How does a small protein grip a surface that is partly greasy and partly charged? This site on a DUF732 domain-containing protein from Mycobacterium is mostly helical, with alanines and a glycine lying beside larger hydrophobic residues and long, flexible arginines. A binder has to accommodate them all.

The target sequence: MTAAVLAALILAPVARADQNDVAYLQELNALGLTPATLNLTSPAAEIGLAQRICLDLGPAGGGASPNELVTNMNRSFPNLDRNHLQLLVSEAVDHYCPNVLPRPLPWADPCYGGPASVDQQGEYQCRSSQ

The starting design, a 70-residue minibinder: DLENLGFPDEITKEAIKISAIMDLNKAELAGKSFEKPKKKIIKKAKKYFSPEELKEFLEELEKEIAKREA

The predicted pose of the binder on its target:
Amino acid sequence: MTAAVLAALILAPVARADQNDVAYLQELNALGLTPATLNLTSPAAEIGLAQRICLDLGPAGGGASPNELVTNMNRSFPNLDRNHLQLLVSEAVDHYCPNVLPRPLPWADPCYGGPASVDQQGEYQCRSSQ
Amino acid sequence: DLENLGFPDEITKEAIKISAIMDLNKAELAGKSFEKPKKKIIKKAKKYFSPEELKEFLEELEKEIAKREA
């Protein structure tokens, strides 16, 4: 009995991932993106979706852009408007793969796709058009 | 890996289900056959689903492919 409880506690590194899962799910809930709204079976499915999003945006994801990813997702979630799908992708990236792209997601890019650089402090800076 | 997330098998299995749908979406949007993504999906599912879960998953996968081919 107690050994099984201690084994669960020994998974402490997973516990930080579990807290990150809770934070992600809380942010989705605040946005109205619940399992019911997404027609998903459980919160585990919302986390699985985040993992797929990170996979698609990463090196193994093929040639699809973030905008193409949202278009793909819209086929599975036709009742969500594009803005909510973009927010879902943003939350997934923020919680699971914050460095997956070299620049912000297109809908969160303060430079609107224009020229940009990263300064010495790591701050993303828009450059004027040359 | 995913097995360290508290519900590792459930998260992995749900990710496989979602990935299957997303793979079919990609093939459909590209005007491509579902044959290659179907083989890939089945290979991955066999690795993580029990025999009973795999049977249910393959039935749903076939329904989804048939719906898209109709």

Every structure and binding outcome here is a computational prediction, with no laboratory measurement behind it. All swaps are in the binder, whose first helix lies along the site. Each trial modifies the working design, the best so far, and its swaps carry forward only if predicted affinity rises.

## Trial 1: Positions 2, 19 and 29

The swaps are L to H at position 2, S to Q at 19 and L to Y at 29. L2 grazes target Q51, S19 hydrogen-bonds to target R52, and L29 rests against target N72 and R75.

Predicted binding is far weaker, with no reliable bound arrangement. Larger side chains at 19 and 29 may crowd the interface.

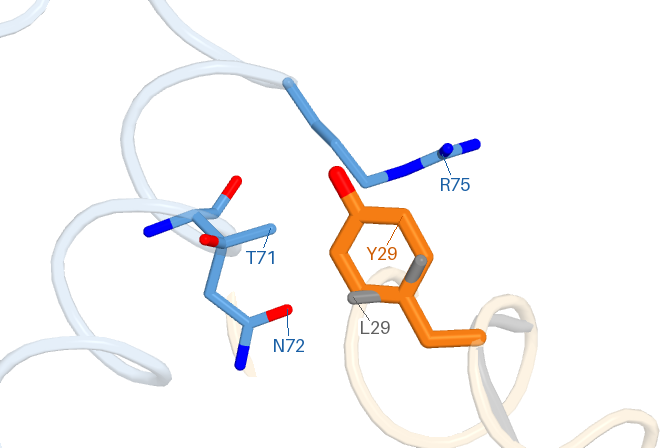
L to Y at 29, overlaid on the earlier pose near target N72 and R75, with the old side chain gray, the new orange and target residues blue. Dashes in these pictures mark polar contacts in a single prediction; the text goes by what most predictions agree on, which may be fewer bonds.

## Trial 2: Mid-helix neighbors

Next come M to L at position 22 and D to Q at 23. M22 lies against target R52 and M73, while D23 forms a salt bridge with that arginine.

Predicted affinity falls sharply, leaving the binder's placement uncertain. Neutral glutamine cannot keep the salt bridge, and leucine may lack methionine's reach.

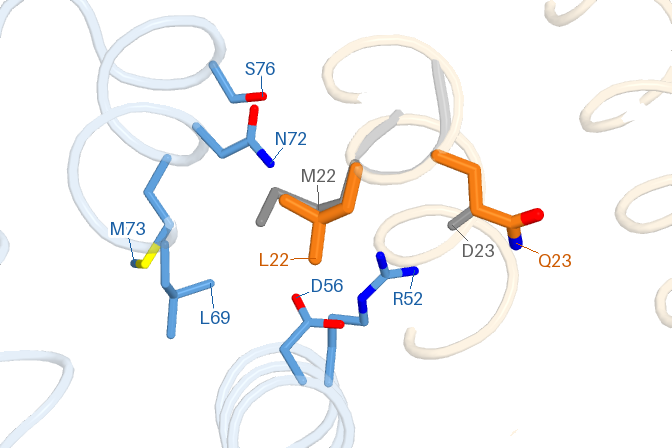
M to L at 22 and D to Q at 23, overlaid near target R52 and M73.

## Trial 3: Early in the first helix

This trial makes P to A at position 8 and I to V at 11. P8 has no stable target contact, and I11 touches target A44 and I47.

Predicted binding is much stronger, giving a new working design. The contacts don't explain why: V11 keeps the same partners and A8 gains none. Alanine may free the local backbone, or valine may fit more comfortably.

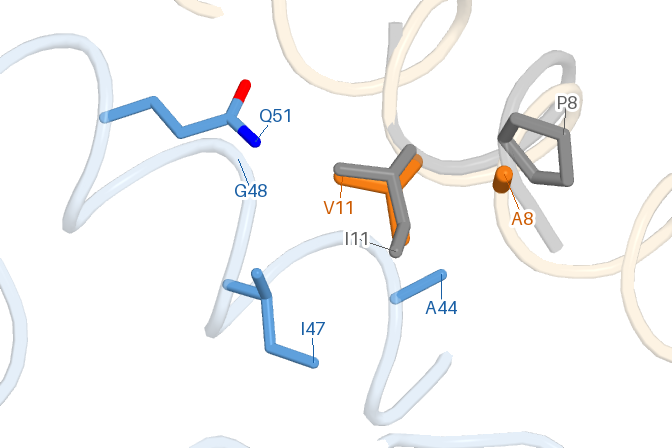
I to V at 11 and P to A at 8, with target A44 and I47.

## Trial 4: Two glutamates

The swaps are E to W at position 3 and E to D at 14. E3, in the N-terminal loop, salt-bridges target R16. E14 hydrogen-bonds to target T41 and covers target A44 and A45.

Predicted affinity drops steeply, and no convincing complex emerges. Shorter aspartate may miss the threonine, while tryptophan may be awkwardly bulky.

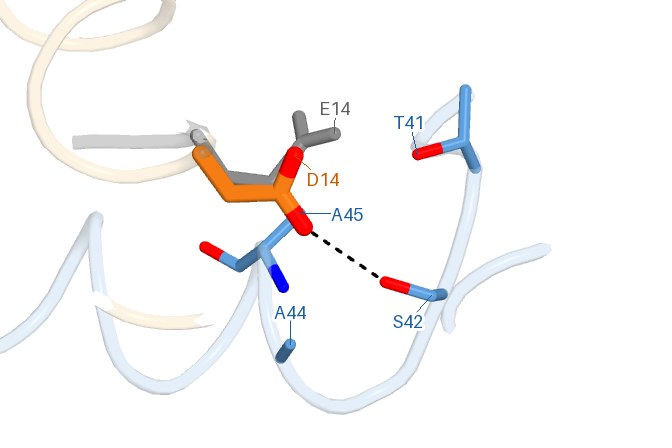
E to D at 14, near target T41, A44 and A45.

## Trial 5: Positions 4, 7 and 15

Here N to E at position 4 joins F to D at 7 and A to S at 15. N4 brushes target R16, F7 nestles among target R16, A17, A44 and I47, and binder A15 meets target G48.

The result is far weaker predicted binding, without a dependable pose. Placing a charge in F7's largely nonpolar niche is a likely cost.

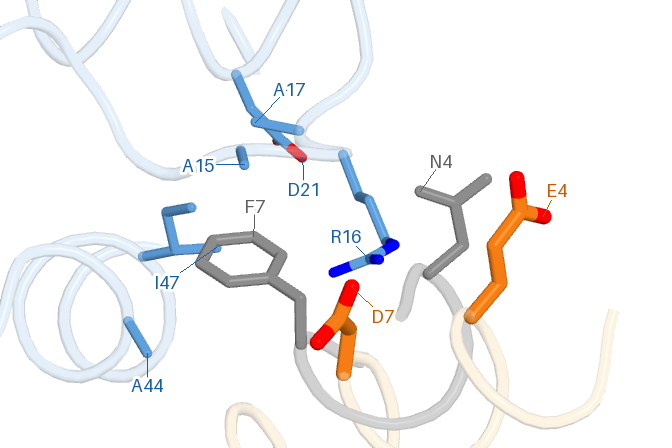
F to D at 7 and N to E at 4, with target R16, A44 and I47.

## Trial 6: A charge and a methyl group

The swaps are E to K at position 3, the partner of target R16, and A to G at 15, opposite target G48.

Predicted affinity falls a long way, and the pose is unresolved. Lysine may repel the arginine, and glycine tends to loosen helices.

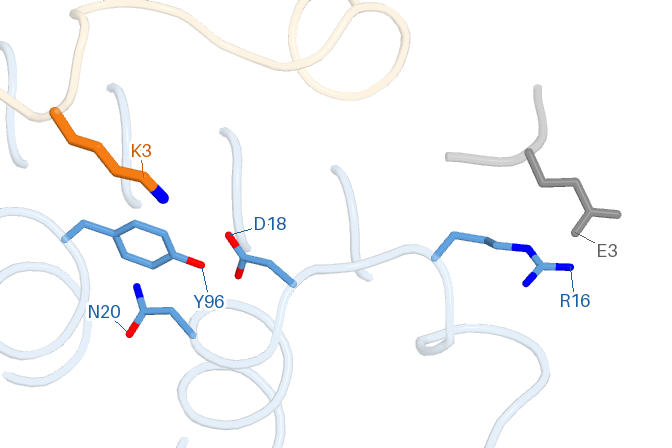
E to K at 3, overlaid near target R16 and D18.

## Trial 7: The N-terminal loop

This trial pairs E to N at position 3 with L to P at 5. E3 salt-bridges target R16, while L5 has no lasting target contact.

Predicted affinity rises greatly, and both swaps enter the working design. N3 only skims target R16, and P5 skims target A15 and R16. However, binder L2 now makes a backbone hydrogen bond with target A17 and touches target L25. The loop may be settling into a more suitable shape.

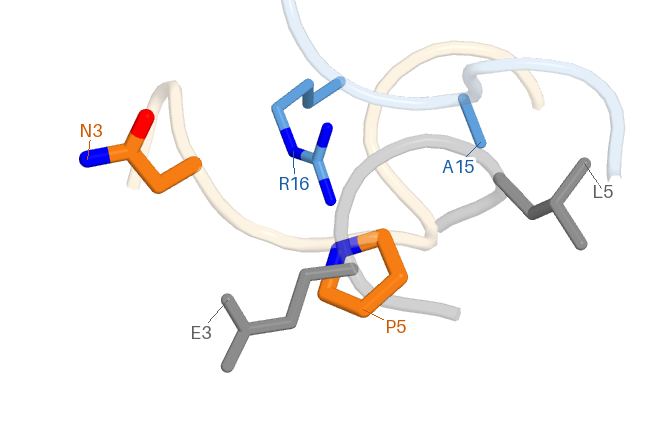
L to P at 5 and E to N at 3 near target A15 and R16, with the old binder overlaid on the new pose.

## Trial 8: Along the first helix

The swaps are F to W at position 7, E to Q at 14 and E to R at 28. F7 occupies its niche by target I47, E14 hydrogen-bonds to target T41, and E28 salt-bridges target R75.

Predicted binding is much weaker. W7 reaches target D21, L25 and P43, but binder L2 loses target L25, Q14 loses the threonine bond, and R28 has no steady partner. Those losses plausibly outweigh tryptophan's gains.

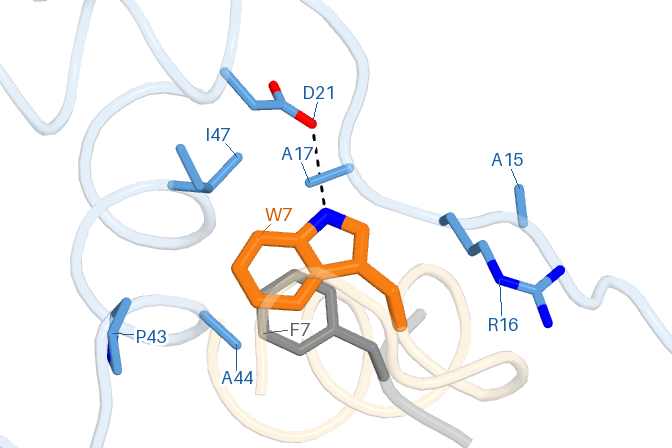
F to W at 7, among target D21, P43, A44 and I47.

## Trial 9: Positions 7, 14 and 26

Now F to Y at position 7 accompanies E to W at 14 and K to N at 26. F7 and E14 both touch target A44, and K26 hydrogen-bonds to the backbone of target G61.

Predicted affinity plunges, with no trustworthy pose. Tyrosine's hydroxyl may be costly to bury, and tryptophan may not fit where glutamate does.

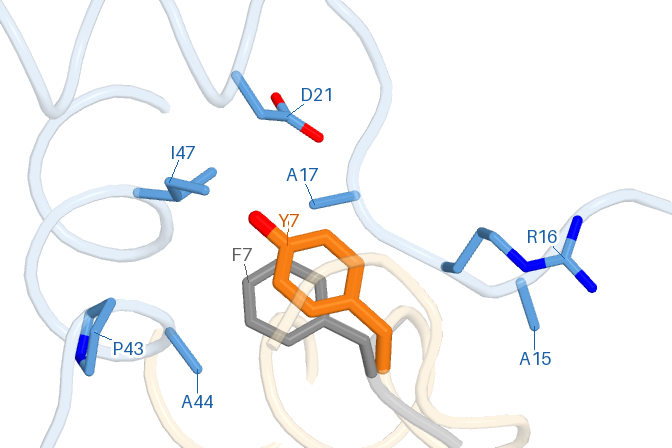
F to Y at 7, overlaid near target A17, A44 and I47.

## Trial 10: Where loop meets helix

The swaps are P to I at position 5 and F to E at 7. P5 lightly touches target A15 and R16, and F7 sits against target A44 and I47.

Binding is predicted to be far weaker, and placement is unclear. As in trial 5, an acid probably suits this niche poorly. Losing proline may also slacken the loop.

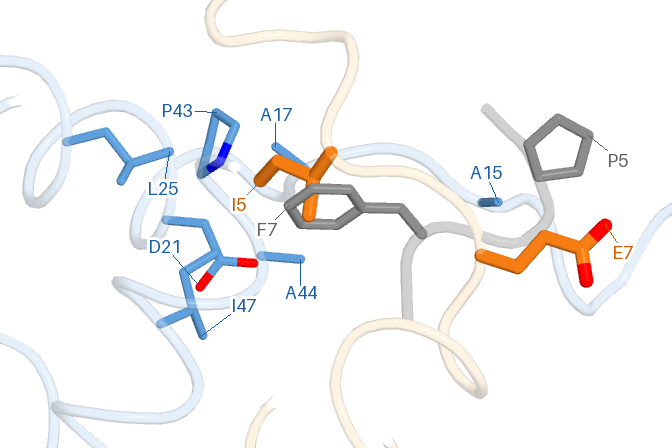
F to E at 7 and P to I at 5, with target A15, A44 and I47.

## Trial 11: Beside two arginines

This trial makes N to Y at position 3 and D to H at 23. N3 grazes target R16, and D23 pairs with target R52.

Predicted affinity falls heavily, without a settled complex. Trial 2 also removes D23's charge, which suggests that its salt bridge matters.

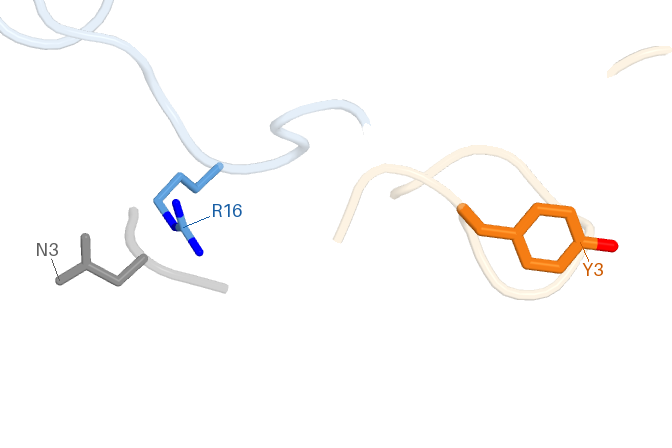
N to Y at 3, overlaid beside target R16.

## Trial 12: Positions 4, 10 and 28

The swaps are N to Y at position 4, E to P at 10 and E to D at 28. N4 brushes target A15 and R16, E10 touches target A44, and E28 pairs with target R75.

Predicted binding weakens greatly, and no clear pose remains. Proline is a plausible culprit because it interrupts a helix's backbone hydrogen bonds.

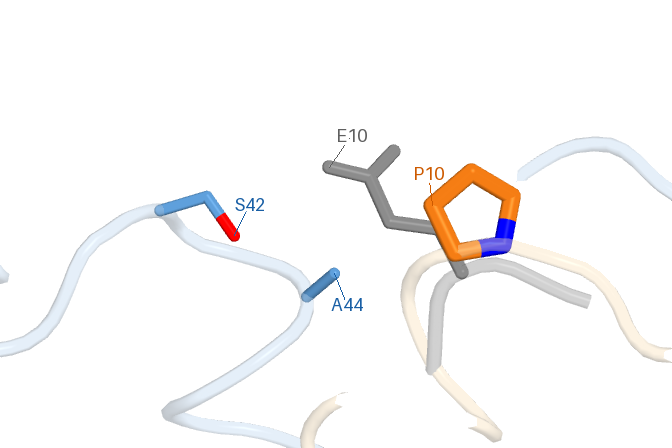
E to P at 10, overlaid near target S42 and A44.

## Trial 13: Branched side chains

Here the swaps are M to I at position 22 and N to V at 25. M22 contacts target R52 and N72, while N25 hydrogen-bonds to target N72 and S76.

Predicted affinity is far lower, with the binding geometry uncertain. Valine's side chain cannot hydrogen-bond, and both newcomers branch near the backbone, which may strain the helix.

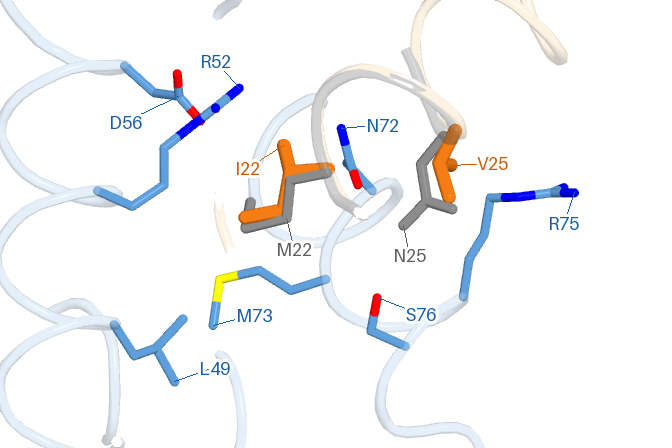
M to I at 22 and N to V at 25, overlaid near target R52, N72 and S76.

## Trial 14: The center of the interface

This trial combines I to Y at position 18 with S to E at 19. I18 covers target A45, G48 and L49, and S19's backbone hydrogen-bonds to target R52.

Predicted binding is much weaker. Yet Y18 adds target L40 and R52, and E19 salt-bridges that arginine. The contacts offer no clear explanation, though E14 losing target T41 and L29 losing target N72 hint at a shifted helix.

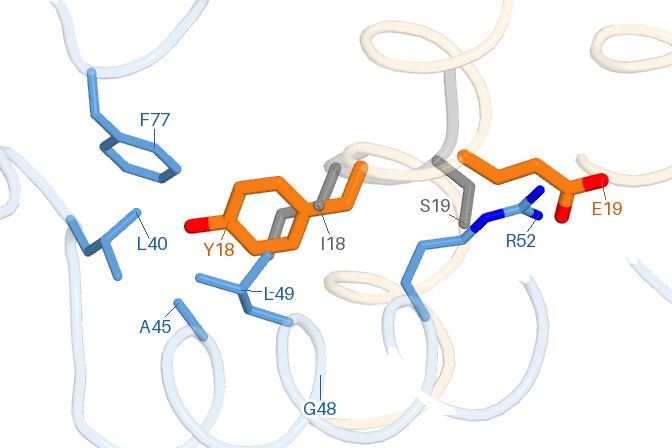
I to Y at 18 and S to E at 19, with target L40, L49 and R52.

## Trial 15: Across two helices

The swaps are A to R at position 15, M to F at 22 and I to Y at 41. Binder A15 meets target G48, M22 touches target R52 and N72, and I41, in the second helix, has no steady target contact.

Predicted affinity rises, and the working design takes all three. R15 hydrogen-bonds to target Q51, and Y41 to target R52. F22 settles against target L49, R52, M73 and F77, probably filling that mostly hydrophobic patch more fully. Any of the three could contribute.

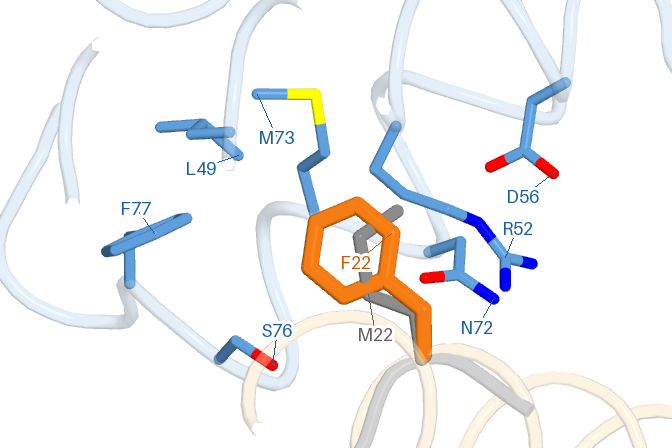
M to F at 22, among target L49, R52, M73 and F77.

## Trial 16: Positions 22 and 68

Next are F to L at position 22 and R to N at 68. F22 fills the patch around target M73, while R68, in the third helix, sits near the like-charged target R75.

Predicted binding is weaker. N68 hydrogen-bonds to target R75, but L22 retains only target R52. The lost hydrophobic packing probably outweighs any relief from repulsion.

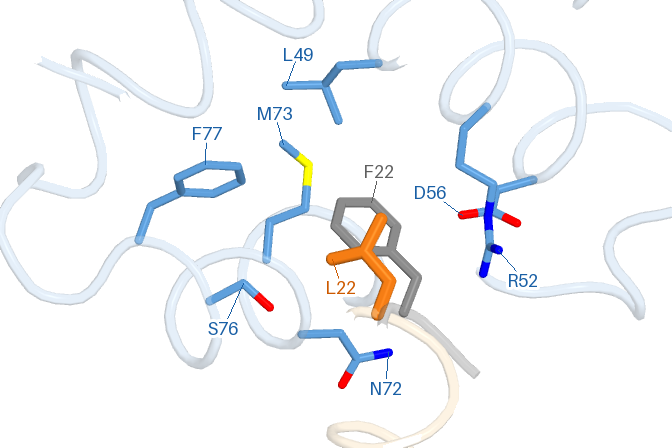
F to L at 22, with target L49, R52, M73 and F77.

## Trial 17: Opposite ends of the site

The swaps are N to Y at position 3 and E to R at 28. N3 now makes a backbone hydrogen bond to target R16, and E28 salt-bridges target R75.

Predicted affinity falls. Y3 touches target D18, but backbone bonds to target A15 and A17 disappear, and R28 puts a positive charge by target R75. Both effects may hurt.

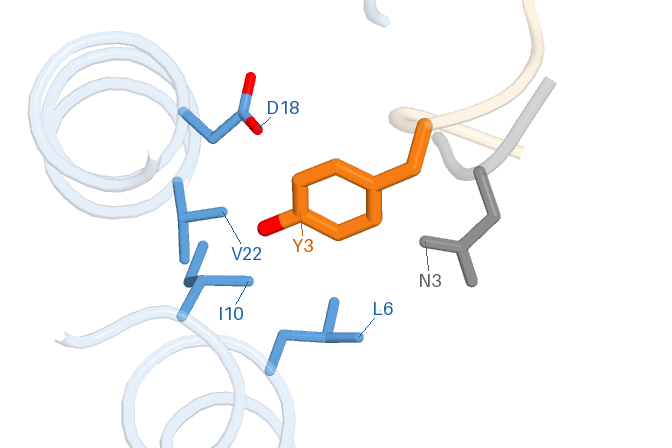
N to Y at 3 near target D18 and V22, with the old binder overlaid on the new pose.

## Trial 18: Positions 10, 11 and 19

This trial makes E to K at position 10, V to D at 11 and S to N at 19. E10 skims target A44, V11 rests on target A44 and I47, and S19 hydrogen-bonds to target R52.

Predicted binding weakens sharply, leaving no credible pose. Aspartate likely pays a high price for shedding water against a nonpolar surface.

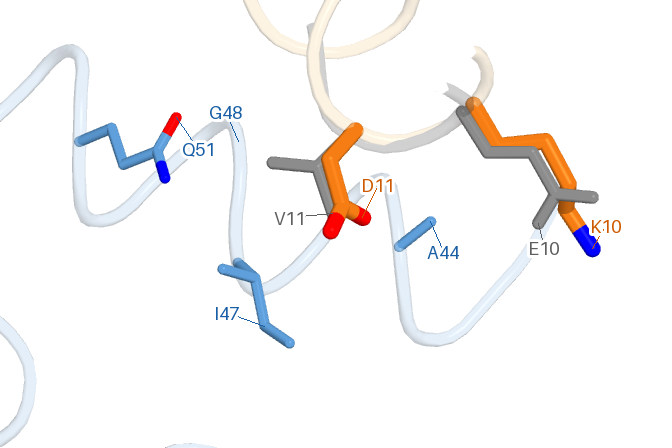
V to D at 11 and E to K at 10, overlaid near target A44 and I47.

## Trial 19: Positions 8 and 15

The swaps are A to P at position 8 and R to A at 15. A8 now shares a backbone hydrogen bond with target A15, and binder R15 contacts target G48 and Q51.

Predicted affinity drops substantially. P8 has no stable partner, and binder A15 keeps only target G48. Proline lacks a backbone NH and alanine cannot reach the glutamine, so either swap may be responsible.

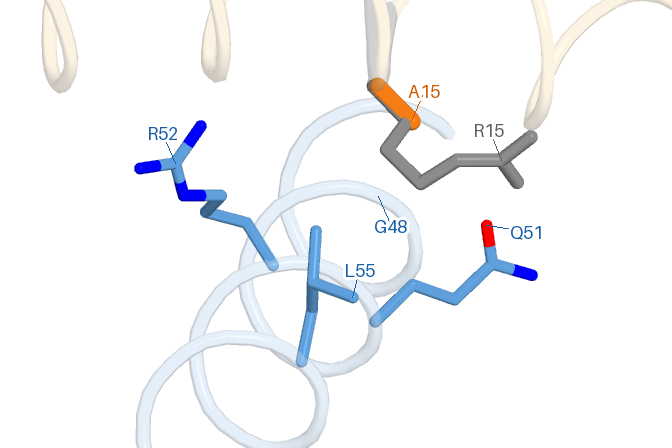
R to A at 15, near target G48 and Q51.

## What this target wants

The best design overall comes from trial 15 and includes the swaps from trials 3 and 7. Its predicted binding is far stronger than the starting design's, with a confidently modelled interface.

The final sequence: DLNNPGFADEVTKERIKISAIFDLNKAELAGKSFEKPKKKYIKKAKKYFSPEELKEFLEELEKEIAKREA

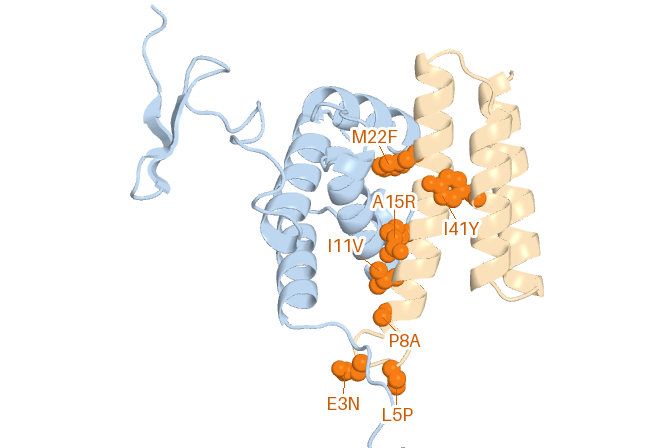
The final complex, with the target pale blue, the binder pale orange and side chains changed from the start as orange spheres.

Because every trial combines swaps, individual preferences are inferences. The predictions favor a hydrophobic stripe on the binder's first helix: F7 and compact V11 against target A44 and I47, I18 against target A45 and L49, and aromatic F22 reaching target M73 and F77.

Around that stripe, they favor acids at 23 and 28 for target R52 and R75. Hydrogen bonds come from E14 to target T41, R15 to target Q51, S19 and Y41 to target R52, and N25 to target N72 and S76. Near the binder's N-terminus, L2, N3, P5 and A8 use their backbones to hold the target's A15 to A17 loop.

The predictions argue against acids at 7 or 11, proline at 8 or 10, removing the charge at 23 and reversing it at 28. Larger rings at 7 and 18 add contacts, but appear only in designs with much weaker predicted binding.